# Side-chain preferences of a nanobody against a PBS lyase

The target is a protein annotated as a PBS lyase, or possibly one domain of it. Its binding site combines helices, the loops beside them and a short strand near the C-terminus. The binder is a 125-residue nanobody, numbered sequentially along its chain and not by an antibody scheme. All structures and changes in binding described here come from computation, not experiment.

Target sequence: MNHSSSKAGAPREPDLPPYRVVLAETDWGSLQTAFGNGECLPKVLARLLEPDPKVQVTALSELSELVGHQNSIYEATAPVAMYVAGILTHPAAMTLRPYHNVPIRATLLNWLGSTAYDASDEIVGRTERYFPGFLAPGTIVASFRDLRPMLFPAVAPFLQDSHEDVREAAGLAALILAEHPALAQHRDHLAVHARRILDTSSDALNRRVAWKALKAWGHDVTDIEPFQEEPWDCGPHSDGRRGDLEPPF

Starting nanobody: EVQLVESGGGLVEAGGSLRLSCVASGLTSNIILMAWFRQVPGQEREFVSHILVSDNSTYYADSVKGRFTISRDNAKNAMYLQMNELKPDDTAVYYCAANEITSDPSGERKMYIFWGQGTQVTVSS

Co-folded model of the target and the binder:
Amino acid sequence: MNHSSSKAGAPREPDLPPYRVVLAETDWGSLQTAFGNGECLPKVLARLLEPDPKVQVTALSELSELVGHQNSIYEATAPVAMYVAGILTHPAAMTLRPYHNVPIRATLLNWLGSTAYDASDEIVGRTERYFPGFLAPGTIVASFRDLRPMLFPAVAPFLQDSHEDVREAAGLAALILAEHPALAQHRDHLAVHARRILDTSSDALNRRVAWKALKAWGHDVTDIEPFQEEPWDCGPHSDGRRGDLEPPF
Amino acid sequence: EVQLVESGGGLVEAGGSLRLSCVASGLTSNIILMAWFRQVPGQEREFVSHILVSDNSTYYADSVKGRFTISRDNAKNAMYLQMNELKPDDTAVYYCAANEITSDPSGERKMYIFWGQGTQVTVSS
């Protein structure tokens, strides 16, 4: 039995609310974004449901700037992520982008994965190592990470989607979300999808996430070259200049 | 190119106050937090406080909690450390730091820490 039993009268893990409930019940004006409060967000979110791929992609780009600016998590990021996850099954998510006929659903899943990655064990762990308290309980980042079990069921069905870009995007998102301990029972199944990404994907980030998930969860990666840790200068410079911080590429 | 310039250090009597400033130039949109560290010669650098760019939430080392206040002014690209009830043990060189995360064209994240040159704070007994 995997219930939470430590709280008197507490319900089991909450389900993801319908996207219309998230929209209607969130006090957007009380939440911070990168550029002020979130009162503009309902109008941007509504554009994701317009069946025009240019409008949808532009709206998602605006959301990335408002609630994912500087690879950071904001107060409004959580309800935006809940909304995006809640519309994955909406007919508007089936709209095809030009040039590759990629469903908008794949773009939404990639957004969820990229957003979750900025709160992932790898990224947060790097920051926490040098700046104590970054992941302290009650912080916005810690609160966002608590949503991972709620978001996972919305993503998981697309691991079997007929479109390869949807499957890979769902794989990325699912692997990152499953870092949460409450999702550990899914990890052996997800290893299949991680292995597929390593076998077929040319996307460096997706391959990195897949490799690290396999290794962290105890699966054999000896047939794959380990990813090299990127160096960065965590020490001070007496003159304030950048030391070894330049990207190696 | 990010450059951090500290100011506001000096000599103060125990119990006094100082306000440190850190003015940033060349800040990219990729800075996720700014911080203060301090160092006494011959000792390891000590974390003092940080402030997140995303929501201005703050965190303090136990040794300064309640006496020091970090704040930020987005319009001036500046960060401040108000230091009250100063003690001789607060004597150190204080450094401003900024943490940057970027995404390369492949989507991989790169992490950098930028440092100022430091400003001396001396608290006389």

Each variant is made from, and compared with, the parent sequence, meaning the best design up to that point.

## The CDR loops at the target's Asn71 and central helix

The first variant combines Ile101Leu and Tyr112Asp in CDR3. Ile101 rests against the target's Asn71, while Tyr112 grazes its Trp232 and Pro247. The pair underperforms severely in silico. No reliable binding pose emerges, so the contacts cannot explain the loss.

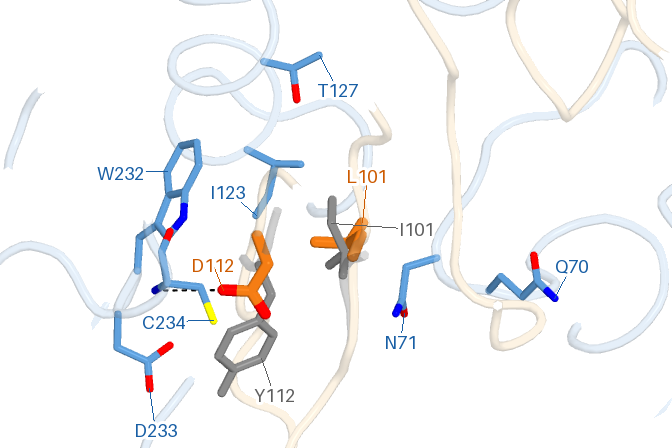
Tyr112Asp and Ile101Leu near the target's Asn71 and Trp232, with old side chains gray, new ones orange and target residues blue. Throughout, dashed lines are the polar contacts of just the one model drawn; the text counts only contacts that most of the models share.

Asp55Asn alters a CDR2 contact with the target's Ile140, and Ser103Gly removes a hydroxyl from a residue hydrogen-bonded to its Asn71. Together they are predicted to impair binding greatly. The pose is again uncertain, and neither substitution can be singled out.

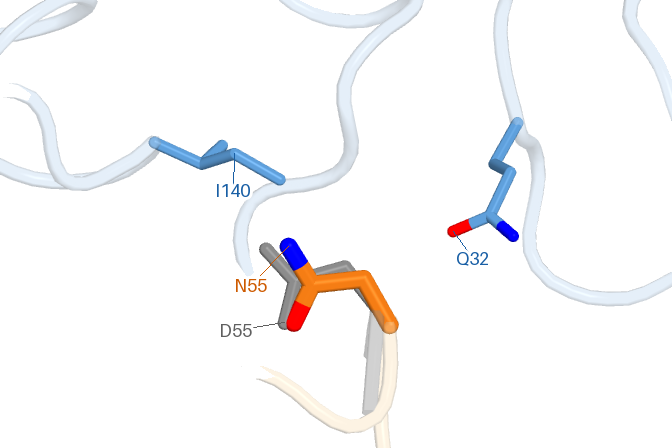
Asp55Asn with the target's Gln32 and Ile140.

Ile31Pro, Leu52Tyr and Met111Phe come next. On the target, Ile31 brushes Gln70, Leu52 meets Phe134, and Met111 lies against Arg126 and Thr127. This variant outperforms the start in silico and becomes the parent sequence. In a shifted pose, Pro31 has no lasting contact, while Tyr52 adds the target's Val141 and a hydrogen bond to its Ile73 backbone. Phe111 sits among the target's Ile123, Arg126 and Trp232 and pairs with its Asp233 backbone. The two aromatic rings plausibly fill their sites better.

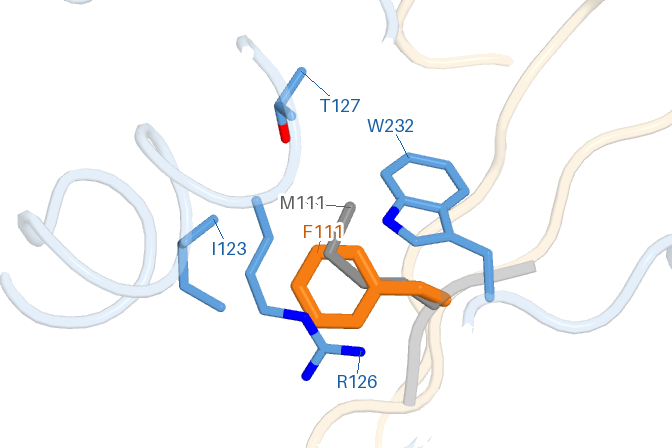
Met111Phe among the target's Ile123, Arg126, Thr127 and Trp232.

Tyr52Leu and Phe111Met undo those aromatic placements, joined by Asn99Lys at a residue touching the target's Phe131 and Trp232. Predicted binding is impaired. Lys99 hydrogen-bonds to the target's Thr127, but the bonds to its Ile73 and Asp233 backbones disappear. Losing the rings may be responsible, as may placing a charge beside an aromatic surface.

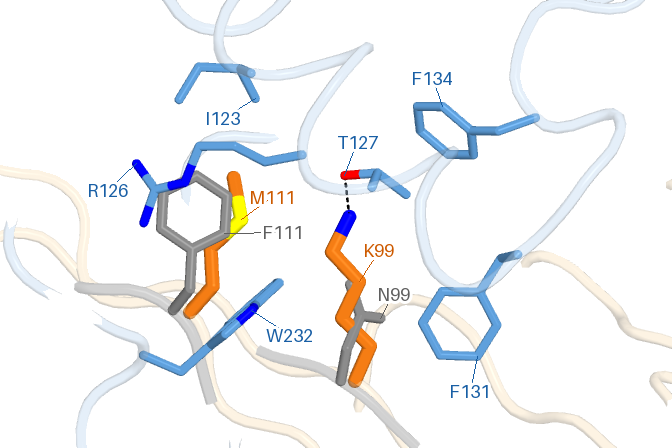
Phe111Met and Asn99Lys near the target's Arg126, Thr127, Phe131 and Trp232.

Ser103Arg and Phe111Leu replace the serine bonded to the target's Asn71 and the ring beside its Ile123 and Arg126. The variant underperforms by a wide margin in silico. Arg103 bonds to the target's Asn71 and Ser114, yet Leu111 moves toward its Tyr130 and Leu245 and loses the backbone pairing. An extra hydrogen bond apparently cannot offset this rearrangement.

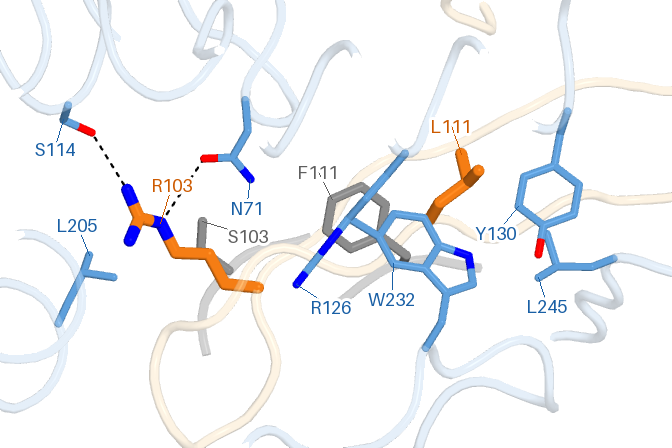
Phe111Leu and Ser103Arg near the target's Asn71, Ser114, Tyr130 and Trp232.

## CDR3 between the target's Asp118 and Trp232

Ile32Thr, Gly107Gln and Arg109Tyr change two marginal positions and one well-connected one. Ile32 skims the target's Gln70 loop and Gly107 its Leu205, whereas Arg109 forms a salt bridge with its Asp118 and hydrogen bonds with its Asn71 and Ser114. The combination is predicted to impair binding. Thr32 and Gln107 contribute little, and Tyr109 only leans on the target's Tyr117 and Leu205. The lost polar network is the likely cost.

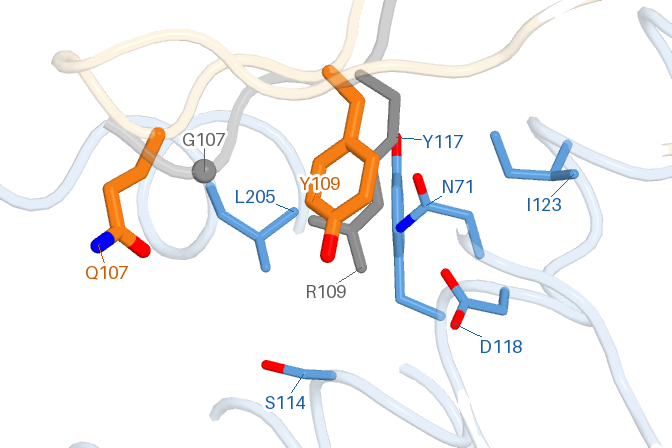
Arg109Tyr and Gly107Gln near the target's Ser114, Tyr117, Asp118 and Leu205.

Leu33Ile modifies a contact with the target's Phe131 and Phe134, while Phe111Asn replaces the ring next to its Trp232. In silico, the result underperforms heavily. Ile33 keeps both partners. Asn111 hydrogen-bonds to the target's helix but abandons its Trp232 and Asp233, suggesting that polar bonds are a poor exchange for bulk here.

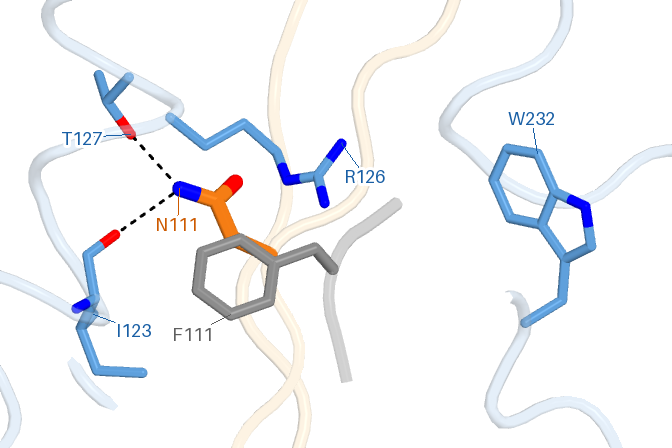
Phe111Asn with the target's Ile123, Arg126, Thr127 and Trp232.

Asn99Met, Arg109Leu and Phe111Ile put aliphatic side chains at the contacts with the target's Phe131, Asp118 and Trp232, respectively. This variant also underperforms in silico. Met99 lies on the target's Thr127 and Phe131, but Leu109 retains only its Tyr117, and Ile111 only its Arg126. Hydrophobicity alone seems unable to replace the arginine's charge or the ring's shape.

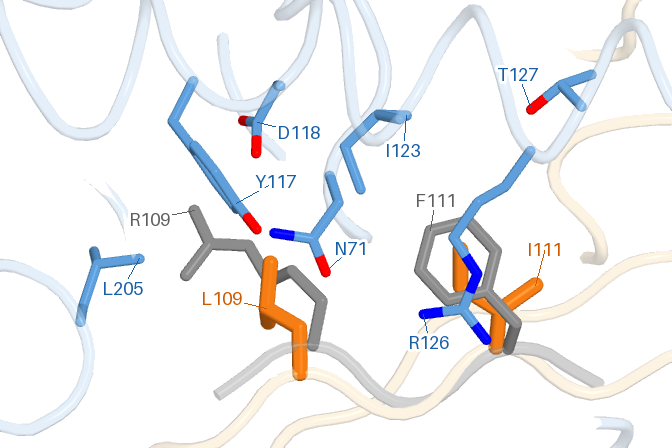
Arg109Leu and Phe111Ile near the target's Tyr117, Asp118 and Arg126.

Arg109Lys keeps the positive charge facing the target's Asp118, and Tyr112Lys replaces a ring lying on its Asp233. The pair is predicted to impair binding. Lys112 still touches that aspartate, but Lys109 reaches neither Asp118 nor Ser114 on the target. The site probably needs the broad, multiply bonding guanidinium group of arginine.

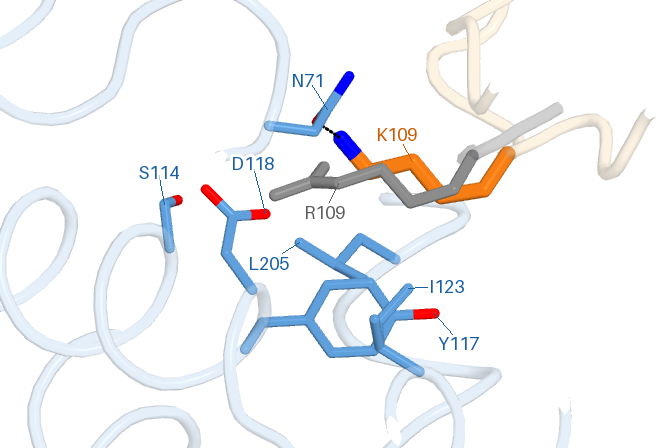
Arg109Lys near the target's Asn71, Ser114 and Asp118.

## The target's aromatic patch and flanking loops

Asn99Leu changes the residue against the target's Phe131 and Trp232, and Thr102Ser trims one at the fringe of its Gln70 and Asn71. The pair is predicted to improve binding and is carried forward. Ser102 stays peripheral, while Leu99 keeps both aromatic partners and adds the target's Thr127. Leucine may suit this nonpolar spot better than lysine or methionine, which both lost the tryptophan contact, though each came with other substitutions.

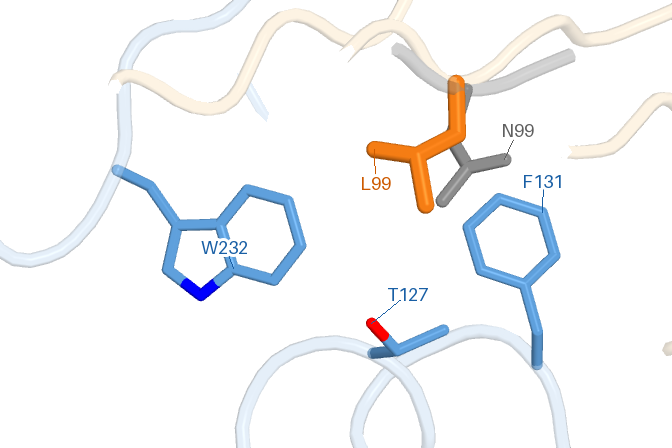
Asn99Leu with the target's Thr127, Phe131 and Trp232.

Ser54Pro, Tyr59Asn and Glu100Tyr follow. Ser54 bonds to the target's Ile73 backbone and touches its Tyr74, Tyr59 covers its Pro132 and Gly133, and Glu100 has no consistent partner. The variant outperforms the parent sequence in silico and takes its place. As the pose shifts, Pro54 keeps the target's Tyr74, Asn59 bonds to its Pro132 backbone, and Tyr100 reaches its Phe249. The binder's Asp55 gains a bond to the target's Ile140 backbone, although Leu99 slips off the target's Trp232. Proline may stiffen CDR2, but credit cannot be apportioned.

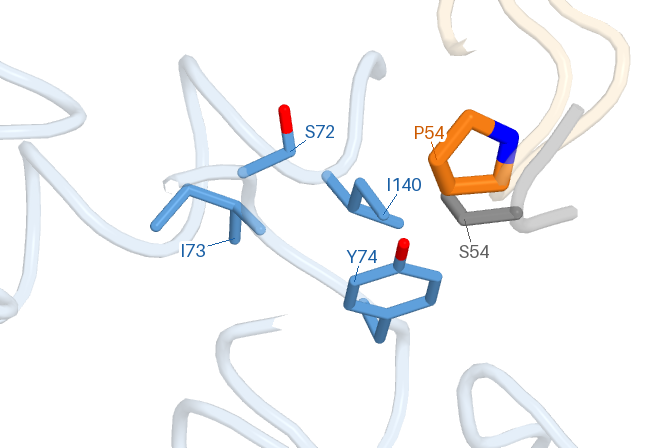
Ser54Pro beside the target's Ser72, Ile73, Tyr74 and Ile140.

## The target's C-terminal segment and the rim of the site

Pro31Ala, Tyr100His and Glu108Asp alter, in order, a glancing contact with the target's Gln70, the packing on its Phe249 and a salt bridge with its Arg208. Predicted binding is essentially unchanged, and the parent sequence stays. Ala31 remains marginal, His100 bonds to the target's Gln70 instead, and Asp108 preserves the salt bridge. These positions appear to allow some latitude.

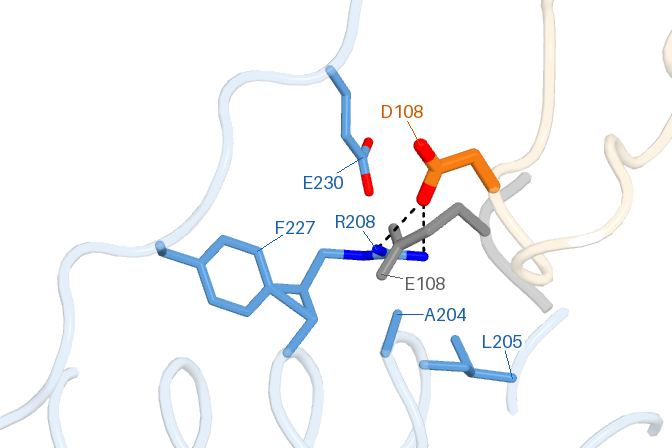
Glu108Asp near the target's Arg208, Phe227 and Glu230.

The next variant carries Tyr100Glu, Ser106Thr and Tyr112Lys. Tyr100 meets the target's Phe249, Ser106 lies at the edge of its Ala204 and Leu205, and Tyr112 now spans its Trp232, Cys234, Pro247 and Pro248. The variant underperforms in silico. Thr106 changes little, Glu100 turns to the target's Gln70, and Lys112 forms a salt bridge with its Asp233. That charge pair seemingly does not repay the lost aromatic packing.

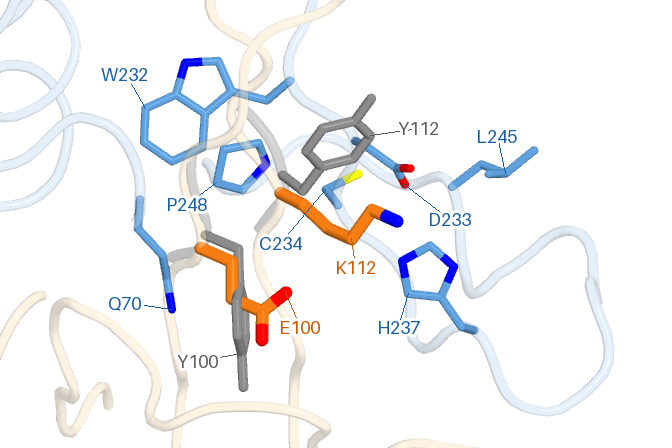
Tyr112Lys and Tyr100Glu near the target's Gln70, Trp232, Asp233 and Pro248.

Tyr100Gln and Phe111Glu remove the ring on the target's Phe249 and the ring enclosed by its Ile123, Arg126, Thr127 and Pro231. They are predicted to impair binding sharply. The pose moves, Gln100 makes little contact, and Glu111 pairs with the target's Arg126 but leaves its Ile123 and Pro231. Burying a carboxylate in this largely nonpolar pocket is probably costly.

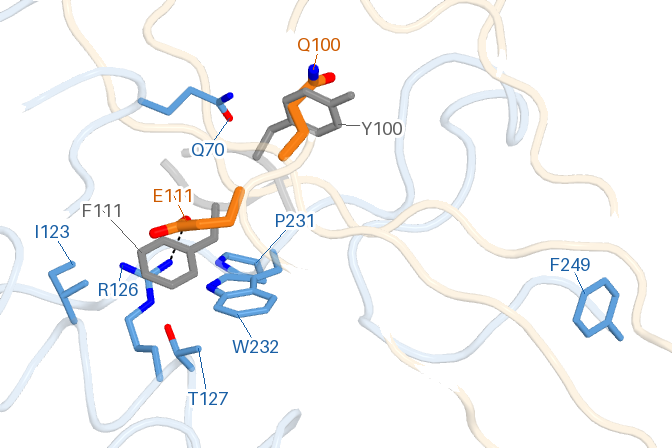
Phe111Glu and Tyr100Gln near the target's Arg126, Trp232 and Phe249.

Pro54Phe and Asp55Tyr enlarge the CDR2 residues that touch the target's Tyr74 and bond to its Ile140 backbone. In silico, this variant underperforms. Phe54 adds the target's Ala34 and His69, but Tyr55 loses the backbone bond, and the shifted pose pulls the binder's Tyr52 off the target's Ile140 and Val141. The added bulk may unseat the loop.

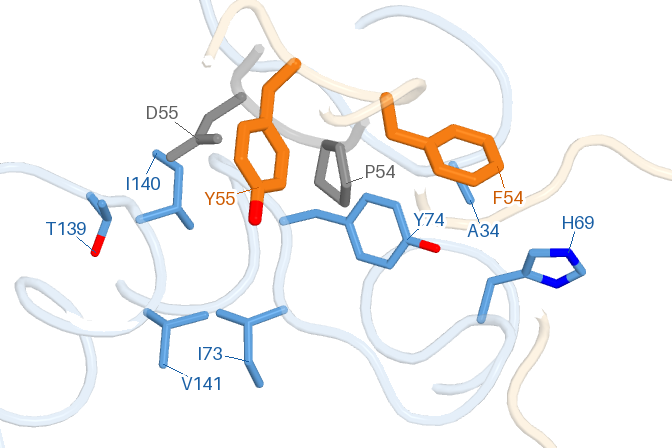
Pro54Phe and Asp55Tyr near the target's His69, Tyr74, Ile140 and Val141.

## What the target asks of a binder

The best design carries Ile31Pro, Leu52Tyr, Ser54Pro, Tyr59Asn, Asn99Leu, Glu100Tyr, Thr102Ser and Met111Phe. It far outperforms the starting nanobody in silico, with a confidently modelled interface.

Final nanobody: EVQLVESGGGLVEAGGSLRLSCVASGLTSNPILMAWFRQVPGQEREFVSHIYVPDNSTNYADSVKGRFTISRDNAKNAMYLQMNELKPDDTAVYYCAALYISSDPSGERKFYIFWGQGTQVTVSS

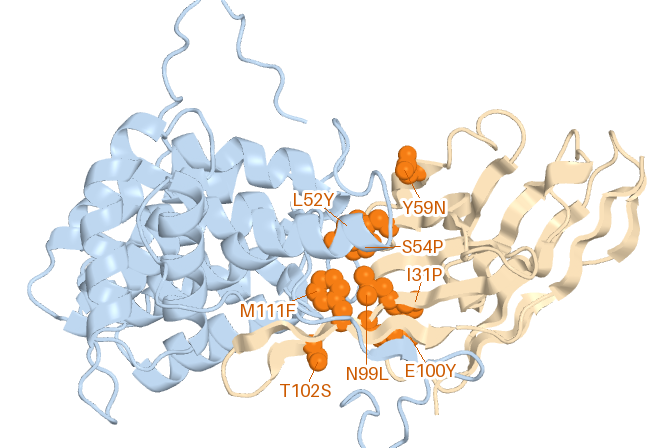
The final complex, with the target pale blue, the binder pale orange and side chains that differ from the start as orange spheres.

The predictions favor a CDR3 anchored by Arg109, which engages the target's Ser114 and Asp118, and by Phe111, lodged between its Ile123–Thr127 helical face and Pro231. The adjoining CDR3 backbone pairs with the target's Trp232–Cys234 strand, with aromatic Tyr112 packed alongside. The target's Phe131 is best covered by mostly nonpolar binder residues, including Leu33, Phe37 and Leu99, and its Asn71 is served by the binder's small, polar Ser103. In CDR2, the models favor Tyr52, compact Pro54, and Asp55 and Asn59 as partners for the target's backbone. Binder positions 31, 100 and 108 appear more tolerant, though 100 fares best with a ring and 108 was tried only with acidic residues.

Since substitutions were always combined, these preferences are inferences. The predictions argue against replacing the binder's Arg109, even with lysine, against aliphatic or polar residues at 111, against charge at 112, and against large rings at both 54 and 55. New salt bridges or hydrogen bonds gained at the expense of aromatic packing are not expected to help.